Client: The target is immunity protein Imm1 from Actinokineospora.

Target sequence: MTLLAHYSPDDADGVVLATERDVDAFIERLHRDSLRYRARLLAQLYVEDDDSDTAPEIGLGIDHHQALLSYSGHGFDGIWVSTDGNGRPADEHELTFDFMGNLTEFPAHALLPLDRIRIALYDLLATNGQRPTTLDWAPLA

Starting minibinder: SVEELIKEAKRQSVVVASDDRGRFFRLARRVLEEGDEEALRQLRELAEEFKRVWEERVAAFYRLEGR

Here is the predicted structure of the unmutated complex.
Amino acid sequence: MTLLAHYSPDDADGVVLATERDVDAFIERLHRDSLRYRARLLAQLYVEDDDSDTAPEIGLGIDHHQALLSYSGHGFDGIWVSTDGNGRPADEHELTFDFMGNLTEFPAHALLPLDRIRIALYDLLATNGQRPTTLDWAPLA
Amino acid sequence: SVEELIKEAKRQSVVVASDDRGRFFRLARRVLEEGDEEALRQLRELAEEFKRVWEERVAAFYRLEGR
């Protein structure tokens, strides 16, 4: 089973993620480019052969050694983001992530240690796009 | 060809909102499975919009890279 990952027009057809090693290489590339461009980058991930109405859409945002996931599809209403499981502050700041010039804001509590997001991406790959159960999730307000 | 149109628009669809991408896939199925002429007309219009958005995003990305 295979994911396609997008963040750069240099890979117009998307980066193929078939193995955990592919996930690791993609994260490292995204991390390196995020530092080089001095920007929080966002990648969009899809299941390669899923064109269904419930096909998941997964966002991967990176900020230094932290990362977030967003998730929609497969029976979940709306968009969900990773969280640390602690209640969110009433006045929490939002952070801007850049997907090929499209600026998206996510709450700061969505950021987790990068290694936790890496493991969640392994789960996503192994389940062919089901929402990872190794993370807590909160609705995106 | 219709197949080439669909392939290119699918590639470009990653930069548009999920609603538009979903509508594109539904139209593509009606064209490929049923030969629906109105769906084809709508598909061509949506594909042109995807192309415009894609070109803007490519330009924005290269400005980020400093190219």
């Amino acid at each position: 089973m295979t994911l396609l990952a997008h963040y750069s027009p240099d890979d117009a057809d998307g980066v193929v993620l078939a193995t955990e090693r592919d996930v690791d290489a993609f994260i490292e590339r995204l991390h390196r480019d995020s530092l080089r461009y001095r920007a929080r980058l966002l990648a969009q991930l899809y299941v390669e052969d899923d064109d269904s109405d419930t096909a998941p859409e997964i966002g991967l945002g990176i900020d230094h050694h932290q990362a977030l996931l967003s998730y929609s599809g497969h029976g979940f209403d709306g968009i969900w983001v990773s969280t640390d499981g602690n209640g969110r502050p009433a006045d929490e700041h939002e952070l801007t992530f850049d997907f090929m010039g499209n600026l998206t804001e996510f709450p700061a509590h969505a950021l987790l240690p990068l290694d936790r997001i890496r493991i969640a991406l392994y789960d996503l790959l192994a389940t062919n796009g089901q929402r990872p159960t190794t993370l807590d999730w909160a609705p995106l307000a | 060809s219709v197949e080439e149109l669909i392939k290119e628009a699918k590639r470009q669809s990653v930069v548009v909102a999920s609603d538009d991408r979903g509508r594109f896939f539904r139209l593509a199925r009606r064209v490929l499975e049923e030969g629906d002429e109105e769906a084809l007309r709508q598909l061509r219009e949506l594909a042109e919009e995807f192309k415009r958005v894609w070109e803007e995003r490519v330009a924005a990305f290269y400005r980020l890279e400093g190219r």

Consultant: All structures and binding effects here are computed predictions, with no experimental measurements behind them.

Client: What does R57F/L64Q do to the binder?

Consultant: The modelled interface deteriorates sharply. In the starting binder's third helix, R57 rests against target M100 and N102, and L64 against target Y37. The variant has no reliable placement on the target, so its contacts are unknown and neither swap can be singled out.

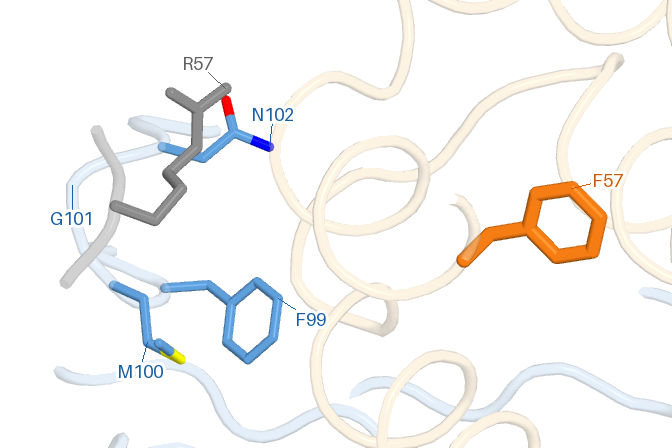
R57F overlaid on the starting pose near target F99, M100, G101 and N102, with the old side chain gray, the new one orange and target residues blue. These views use one predicted model apiece and draw its polar contacts as dashes; the text follows the consensus of the predictions, so the two can differ.

Client: How about V14A/E65R?

Consultant: It is inferior by the score. In helix 1, A14 keeps valine's contact with target H6 but trades packing on target Y46 for a backbone hydrogen bond. R65 escapes glutamate's closeness to acidic target D10 and pairs with target D98, giving up a hydrogen bond to target Y37. Binder W54, R57 and L64 lose packing on target P9, M100 and Y37, respectively, which may outweigh the new salt bridge.

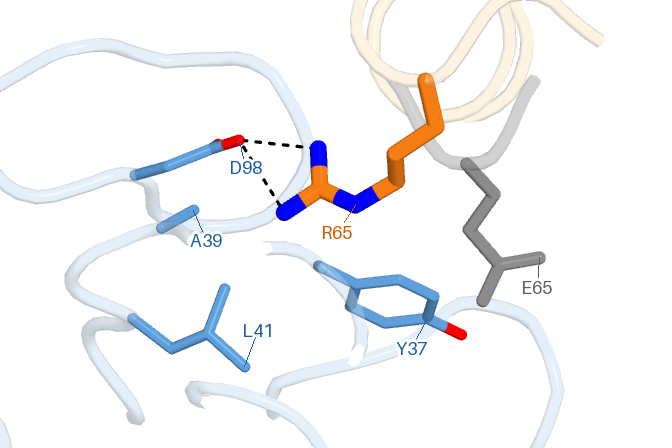
E65R near target Y37, A39, L41 and D98, with the old binder overlaid on the new pose.

Client: And K10F/R21H/R57M?

Consultant: The modelled interaction gets much weaker, and no dependable pose emerges. The swaps replace three positive side chains facing an acidic target: K10 pairs with target D51, R21 lies on target Y46, and R57 meets target M100 and N102. Lost charge attraction is a plausible cause.

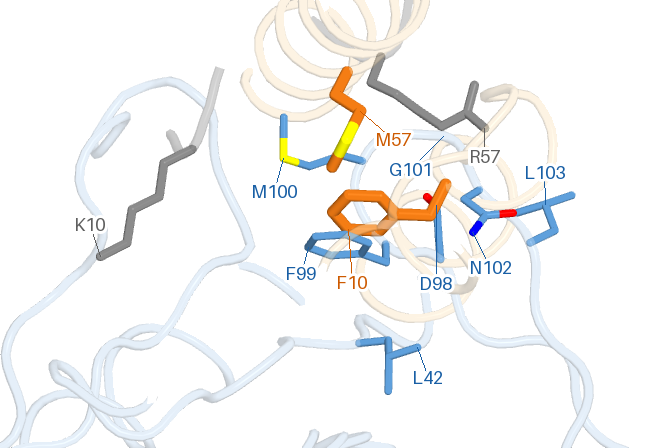
K10F and R57M overlaid on the starting pose, with target L42 and D98 through L103.

Client: What happens with D20E/G22R/Q42E?

Consultant: The modelled interface improves, and this variant becomes the parent, the design that receives further swaps. In helix 2, G22 has no lasting target contact, whereas R22 forms a salt bridge with target E57 and hydrogen bonds to the backbone of target S52, D53 and A55. Binder positions 20 and 42 make no stable contact before or after. R22 is therefore the likeliest contributor, though it is not tested alone.

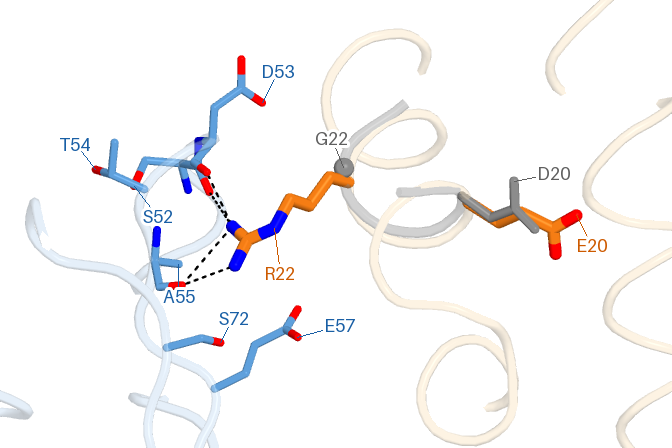
G22R and D20E, with target S52 through A55, E57 and S72.

Client: What does V53I/E65R do on that parent?

Consultant: The modelled interaction gets weaker. Binder position 53 has no regular target partner with either side chain. R65 again exchanges the hydrogen bond to target Y37 for a salt bridge to target D98, while binder W54, R57 and L64 lose the same packing as before. This suggests that helix 3 sits less snugly in that arrangement.

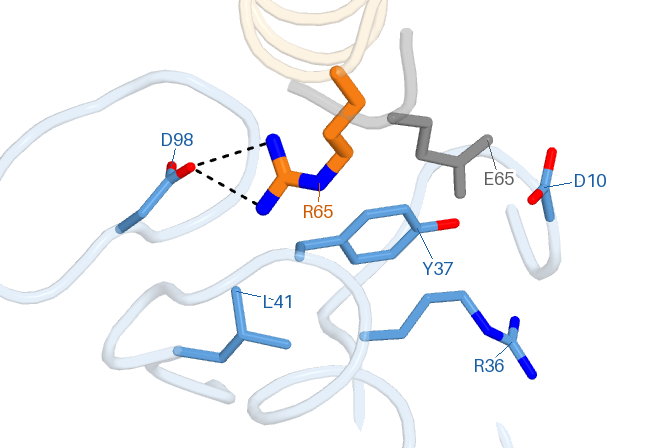
E65R among target D10, R36, Y37, L41 and D98.

Client: How does A9G/V14A/E65R fare?

Consultant: By the score, it is inferior to the parent. A14 bonds through its backbone to target Y46, and R65 pairs with target D98. Binder K10 gains a salt bridge to target D51, among other additions, but binder W54 and L64 again lose target P9 and Y37. Binder position 9 stays out of contact, although glycine could loosen its helix.

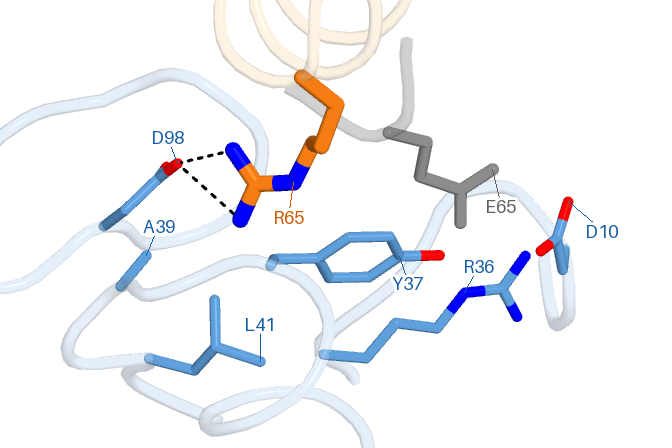
E65R beside target D10, R36, Y37, A39, L41 and D98.

Client: What about R26Q/L64R?

Consultant: The modelled interface deteriorates greatly. In helix 2, R26 both packs and forms a salt bridge with target D53, while Q26 offers only a hydrogen bond. R64 leaves leucine's place on target Y37 to pair with target D98, and binder V15 loses target M100. The new charge pair apparently does not repay those losses.

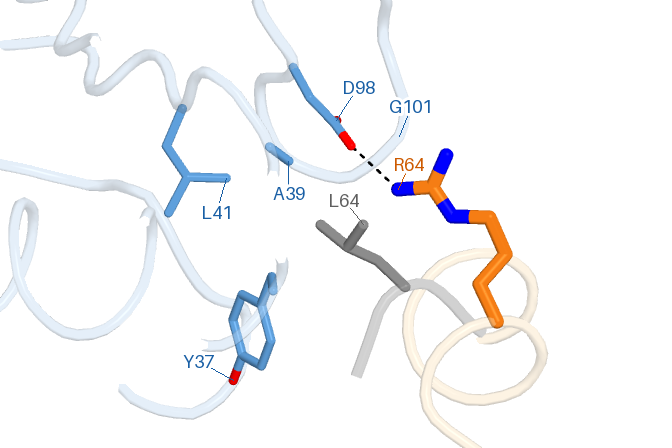
L64R with target Y37, A39, L41, D98 and G101.

Client: And R21K/F61A?

Consultant: This variant is far inferior by the score and cannot be placed with confidence. In the parent, R21 lies against target Y46, and the F61 ring on helix 3 nestles among target S8, P9, Y37 and M100. Alanine would probably leave that space unfilled, though the lysine may also contribute.

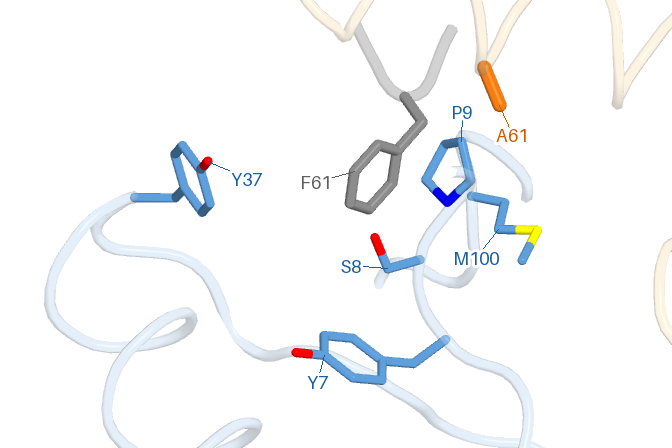
F61A amid target Y7, S8, P9, Y37 and M100.

Client: What comes of F25E/V58T/R67K?

Consultant: The modelled interaction becomes much weaker. Binder F25 leans on target D51, but E25 hardly reaches it, as expected if the two acids repel. T58 preserves valine's contact with target P9. At the binder's tail, K67 drops the salt bridge that R67 makes with target D10. Binder V14 also loses target Y46, and binder R22 and R26 each lose a contact with target D53.

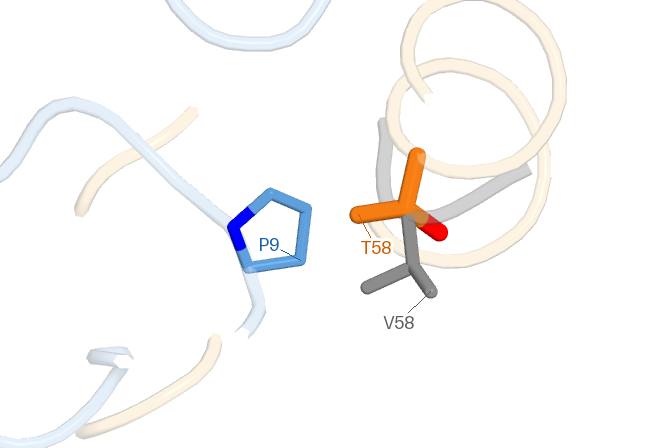
V58T next to target P9.

Client: How about F25V/R29I/L64Q?

Consultant: The modelled interface deteriorates markedly. Binder R29 pairs with target D51 and D53 and hydrogen bonds to the D51 backbone; nonpolar I29 can do neither. V25 packs against target D53 instead of D51, and Q64 gives up target Y37, only grazing target D98 and G101. A salt bridge gained between binder K10 and target D51 seems insufficient compensation.

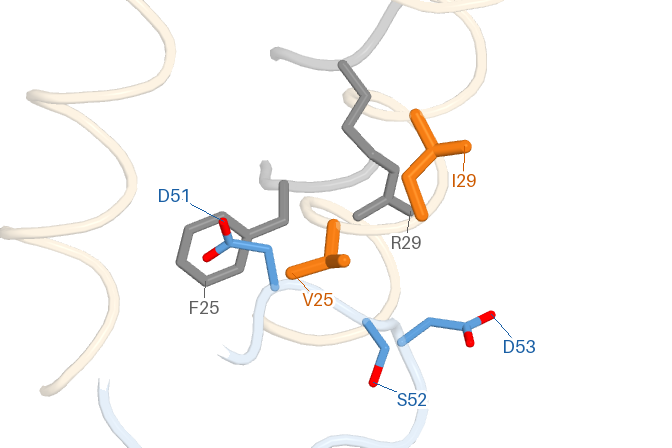
R29I and F25V alongside target D51, S52 and D53.

Client: What does R21K/E65D give?

Consultant: A design far inferior by the score. Both swaps preserve charge but shorten the side chain. K21 merely brushes target Y46 and E57, losing arginine's packing on the tyrosine. D65 still touches target Y37 and gains a salt bridge with target R36, but loses the Y37 hydrogen bond. Reach and shape appear to matter beyond charge.

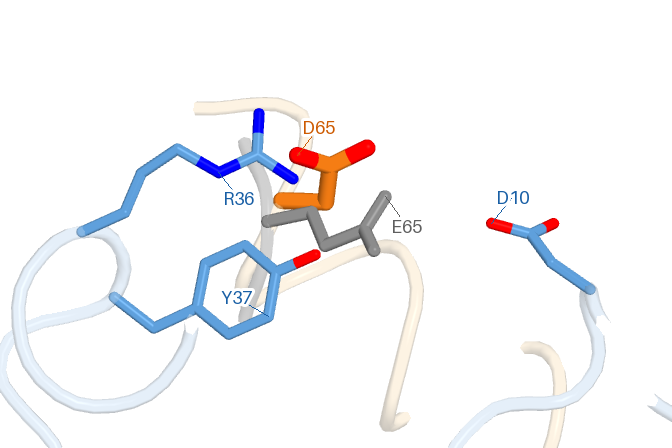
E65D near target D10, R36 and Y37.

Client: And R57Q/F61I/L64Y?

Consultant: The modelled interaction weakens greatly. I61 retains target P9 and M100 but not the ring's contacts with target S8 and Y37. Y64 also leaves Y37, and binder E65 loses its hydrogen bond there. Q57 trades packing on target M100 and G101 for a hydrogen bond to target N102. The broad retreat from Y37 may explain the result.

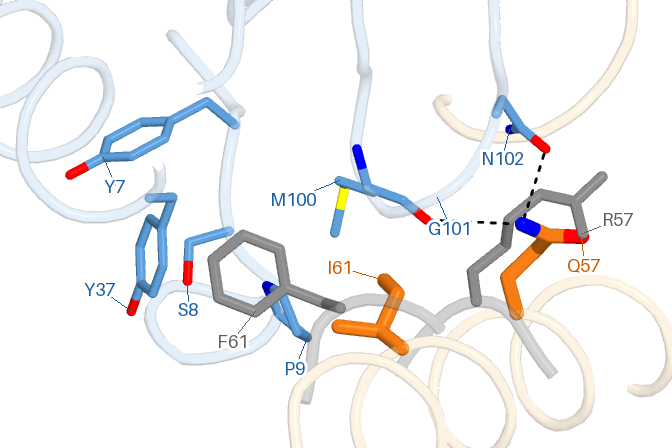
F61I and R57Q with target Y7 through P9, Y37 and M100 through N102.

Client: How does F25R/E65R compare?

Consultant: It is inferior to the parent by the score. R25 keeps contact with target D51 and adds a salt bridge to target E57, while R65 pairs with target D98. Once more, binder W54, R57 and L64 shed packing on target P9, M100 and Y37, which may cost more than the charge pairs return.

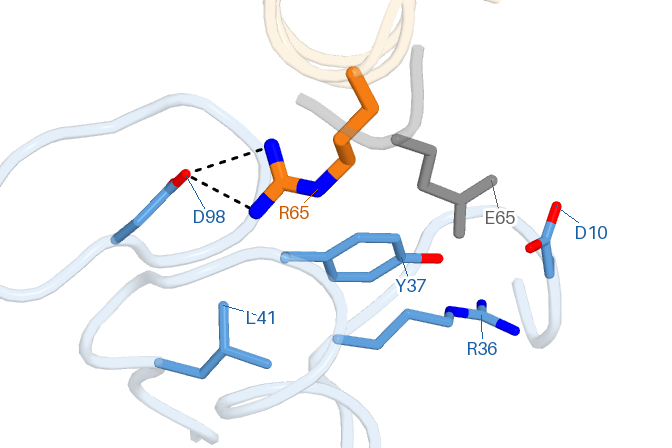
E65R and target D10, R36, Y37, L41 and D98.

Client: What about F25E/L64F?

Consultant: The modelled interface deteriorates severely, leaving no trustworthy pose. The parent's F25 and L64 rest on target D51 and Y37, respectively. An acid beside D51 is again suspect, but there are no new contacts from which to judge either swap.

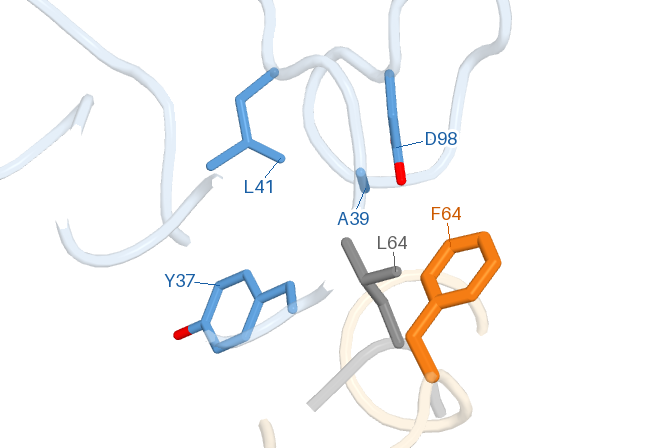
L64F with target Y37, A39, L41 and D98.

Client: And R22Q/F25Y/Y62N?

Consultant: The modelled interaction gets weaker. Neutral Q22 lacks arginine's salt bridge to target E57 and its hydrogen bonds to the target loop. Y25 stays on target D51, N62 loses tyrosine's packing on target P9, and binder R26 loses packing on target D53. The missing charge at binder position 22 is a reasonable, unproven explanation.

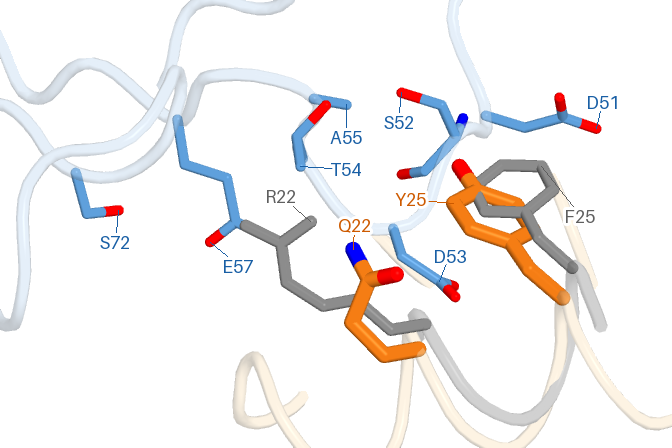
R22Q and F25Y beside target D51 through A55, E57 and S72.

Client: What happens with V14A/G66N?

Consultant: It is superior by the score, and both swaps enter the parent. A14 again keeps target H6 and replaces packing on target Y46 with a backbone hydrogen bond. N66, like glycine, has no lasting target contact, but neighboring R67 now hydrogen bonds to the backbone of target Y37 and R38, perhaps because the tail is repositioned. Neither swap is isolated, though both earlier V14A variants also carry E65R, so their setbacks need not reflect the alanine.

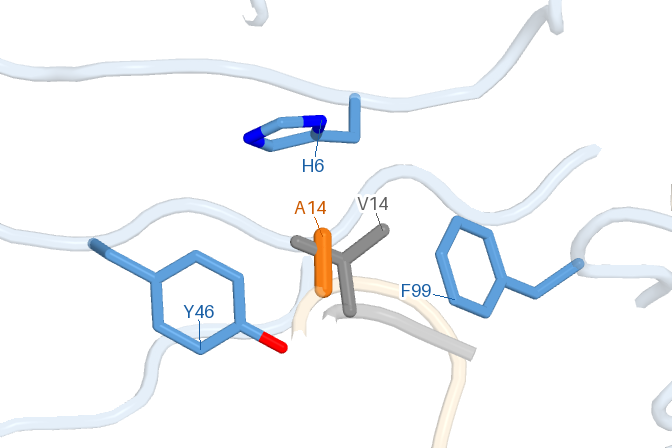
V14A near target H6, Y46 and F99.

Client: From there, what does R22K/Y62N/E65R do?

Consultant: The modelled interface improves, making this the parent. K22 keeps the salt bridge to target E57 and the bond to the target A55 backbone, and packs against target D53 instead of bonding to it. N62 gives up tyrosine's packing on target P9 and hydrogen bond to target D10. R65 stays on target Y37 and now pairs with D10, turning a repulsion into an attraction without the packing losses seen when it reaches for target D98. Removing the tyrosine may open the way to D10, though the altered tail could matter too.

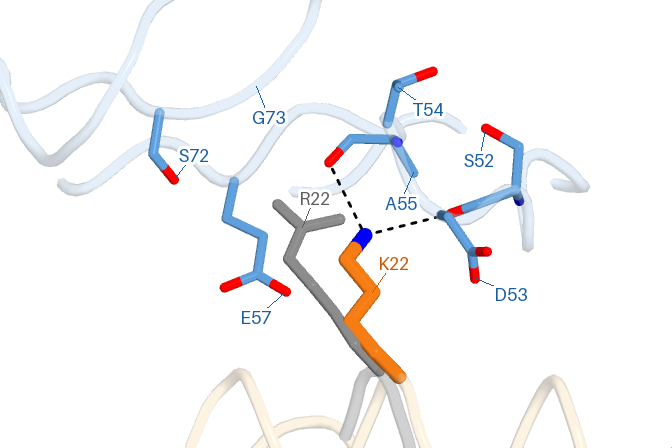
R22K with target S52 through A55, E57, S72 and G73.

Client: How does W54F/L64M/R65N fare?

Consultant: The modelled interaction weakens. The smaller F54 holds target A12 and M100 but loses P9. M64 shifts from target Y37 and A39 to G101 and L103. N65 replaces the salt bridge to target D10 with a hydrogen bond to target D98. Binder R67 picks up D10 and a different bond to Y37, but releases the backbone of target Y37 and R38. Any of these changes could contribute.

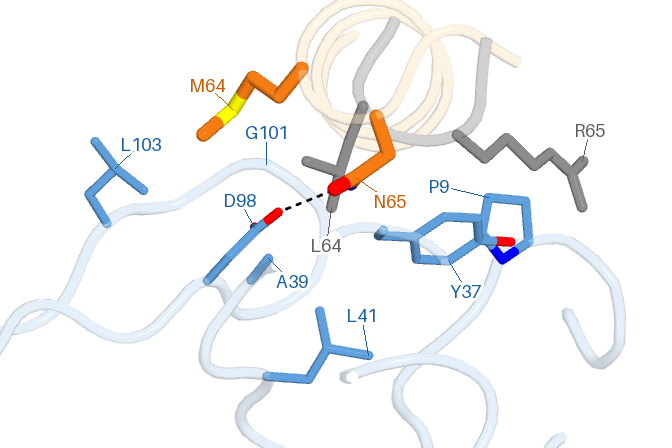
L64M and R65N among target P9, Y37, A39, L41, D98, G101 and L103.

Client: Which design is best overall?

Consultant: The parent that results from R22K/Y62N/E65R. Relative to the start it carries V14A/D20E/G22K/Q42E/Y62N/E65R/G66N, is far superior by the score, and has a confidently predicted interface.

Its sequence: SVEELIKEAKRQSAVVASDERKRFFRLARRVLEEGDEEALRELRELAEEFKRVWEERVAAFNRLRNR

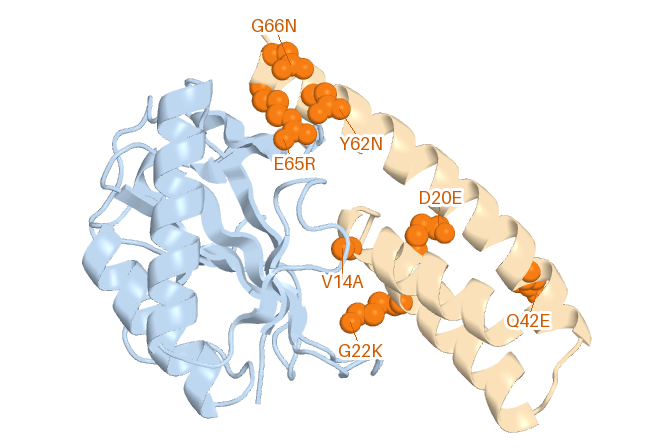
The whole final complex, with the target pale blue, the binder pale orange and side chains that differ from the start as orange spheres.

Client: So what does this target want from a binder?

Consultant: The predictions favor positive side chains along the target's acidic stretch from D49 to E57. Binder K10, R21, R26 and R29 supply them, together with lysine or arginine at position 22, which also bonds to the loop backbone. Binder S18 adds a hydrogen bond to target E57, and binder R11 pairs with target D13.

They also favor close packing around target P9, Y37 and M100, from the binder's aromatic W54 and F61, aliphatic V15, V58 and L64, and long R57. Alanine suffices at binder position 14, and arginine suits position 65 when it pairs with target D10 and the neighboring packing survives.

The predictions argue against an acid at binder position 25, shortening R21, shrinking F61, replacing L64 or removing positive charge from helix 2. They also disfavor gaining a bond to target D98 at the expense of packing on target Y37. Because every variant combines swaps, these preferences for individual positions remain inferences.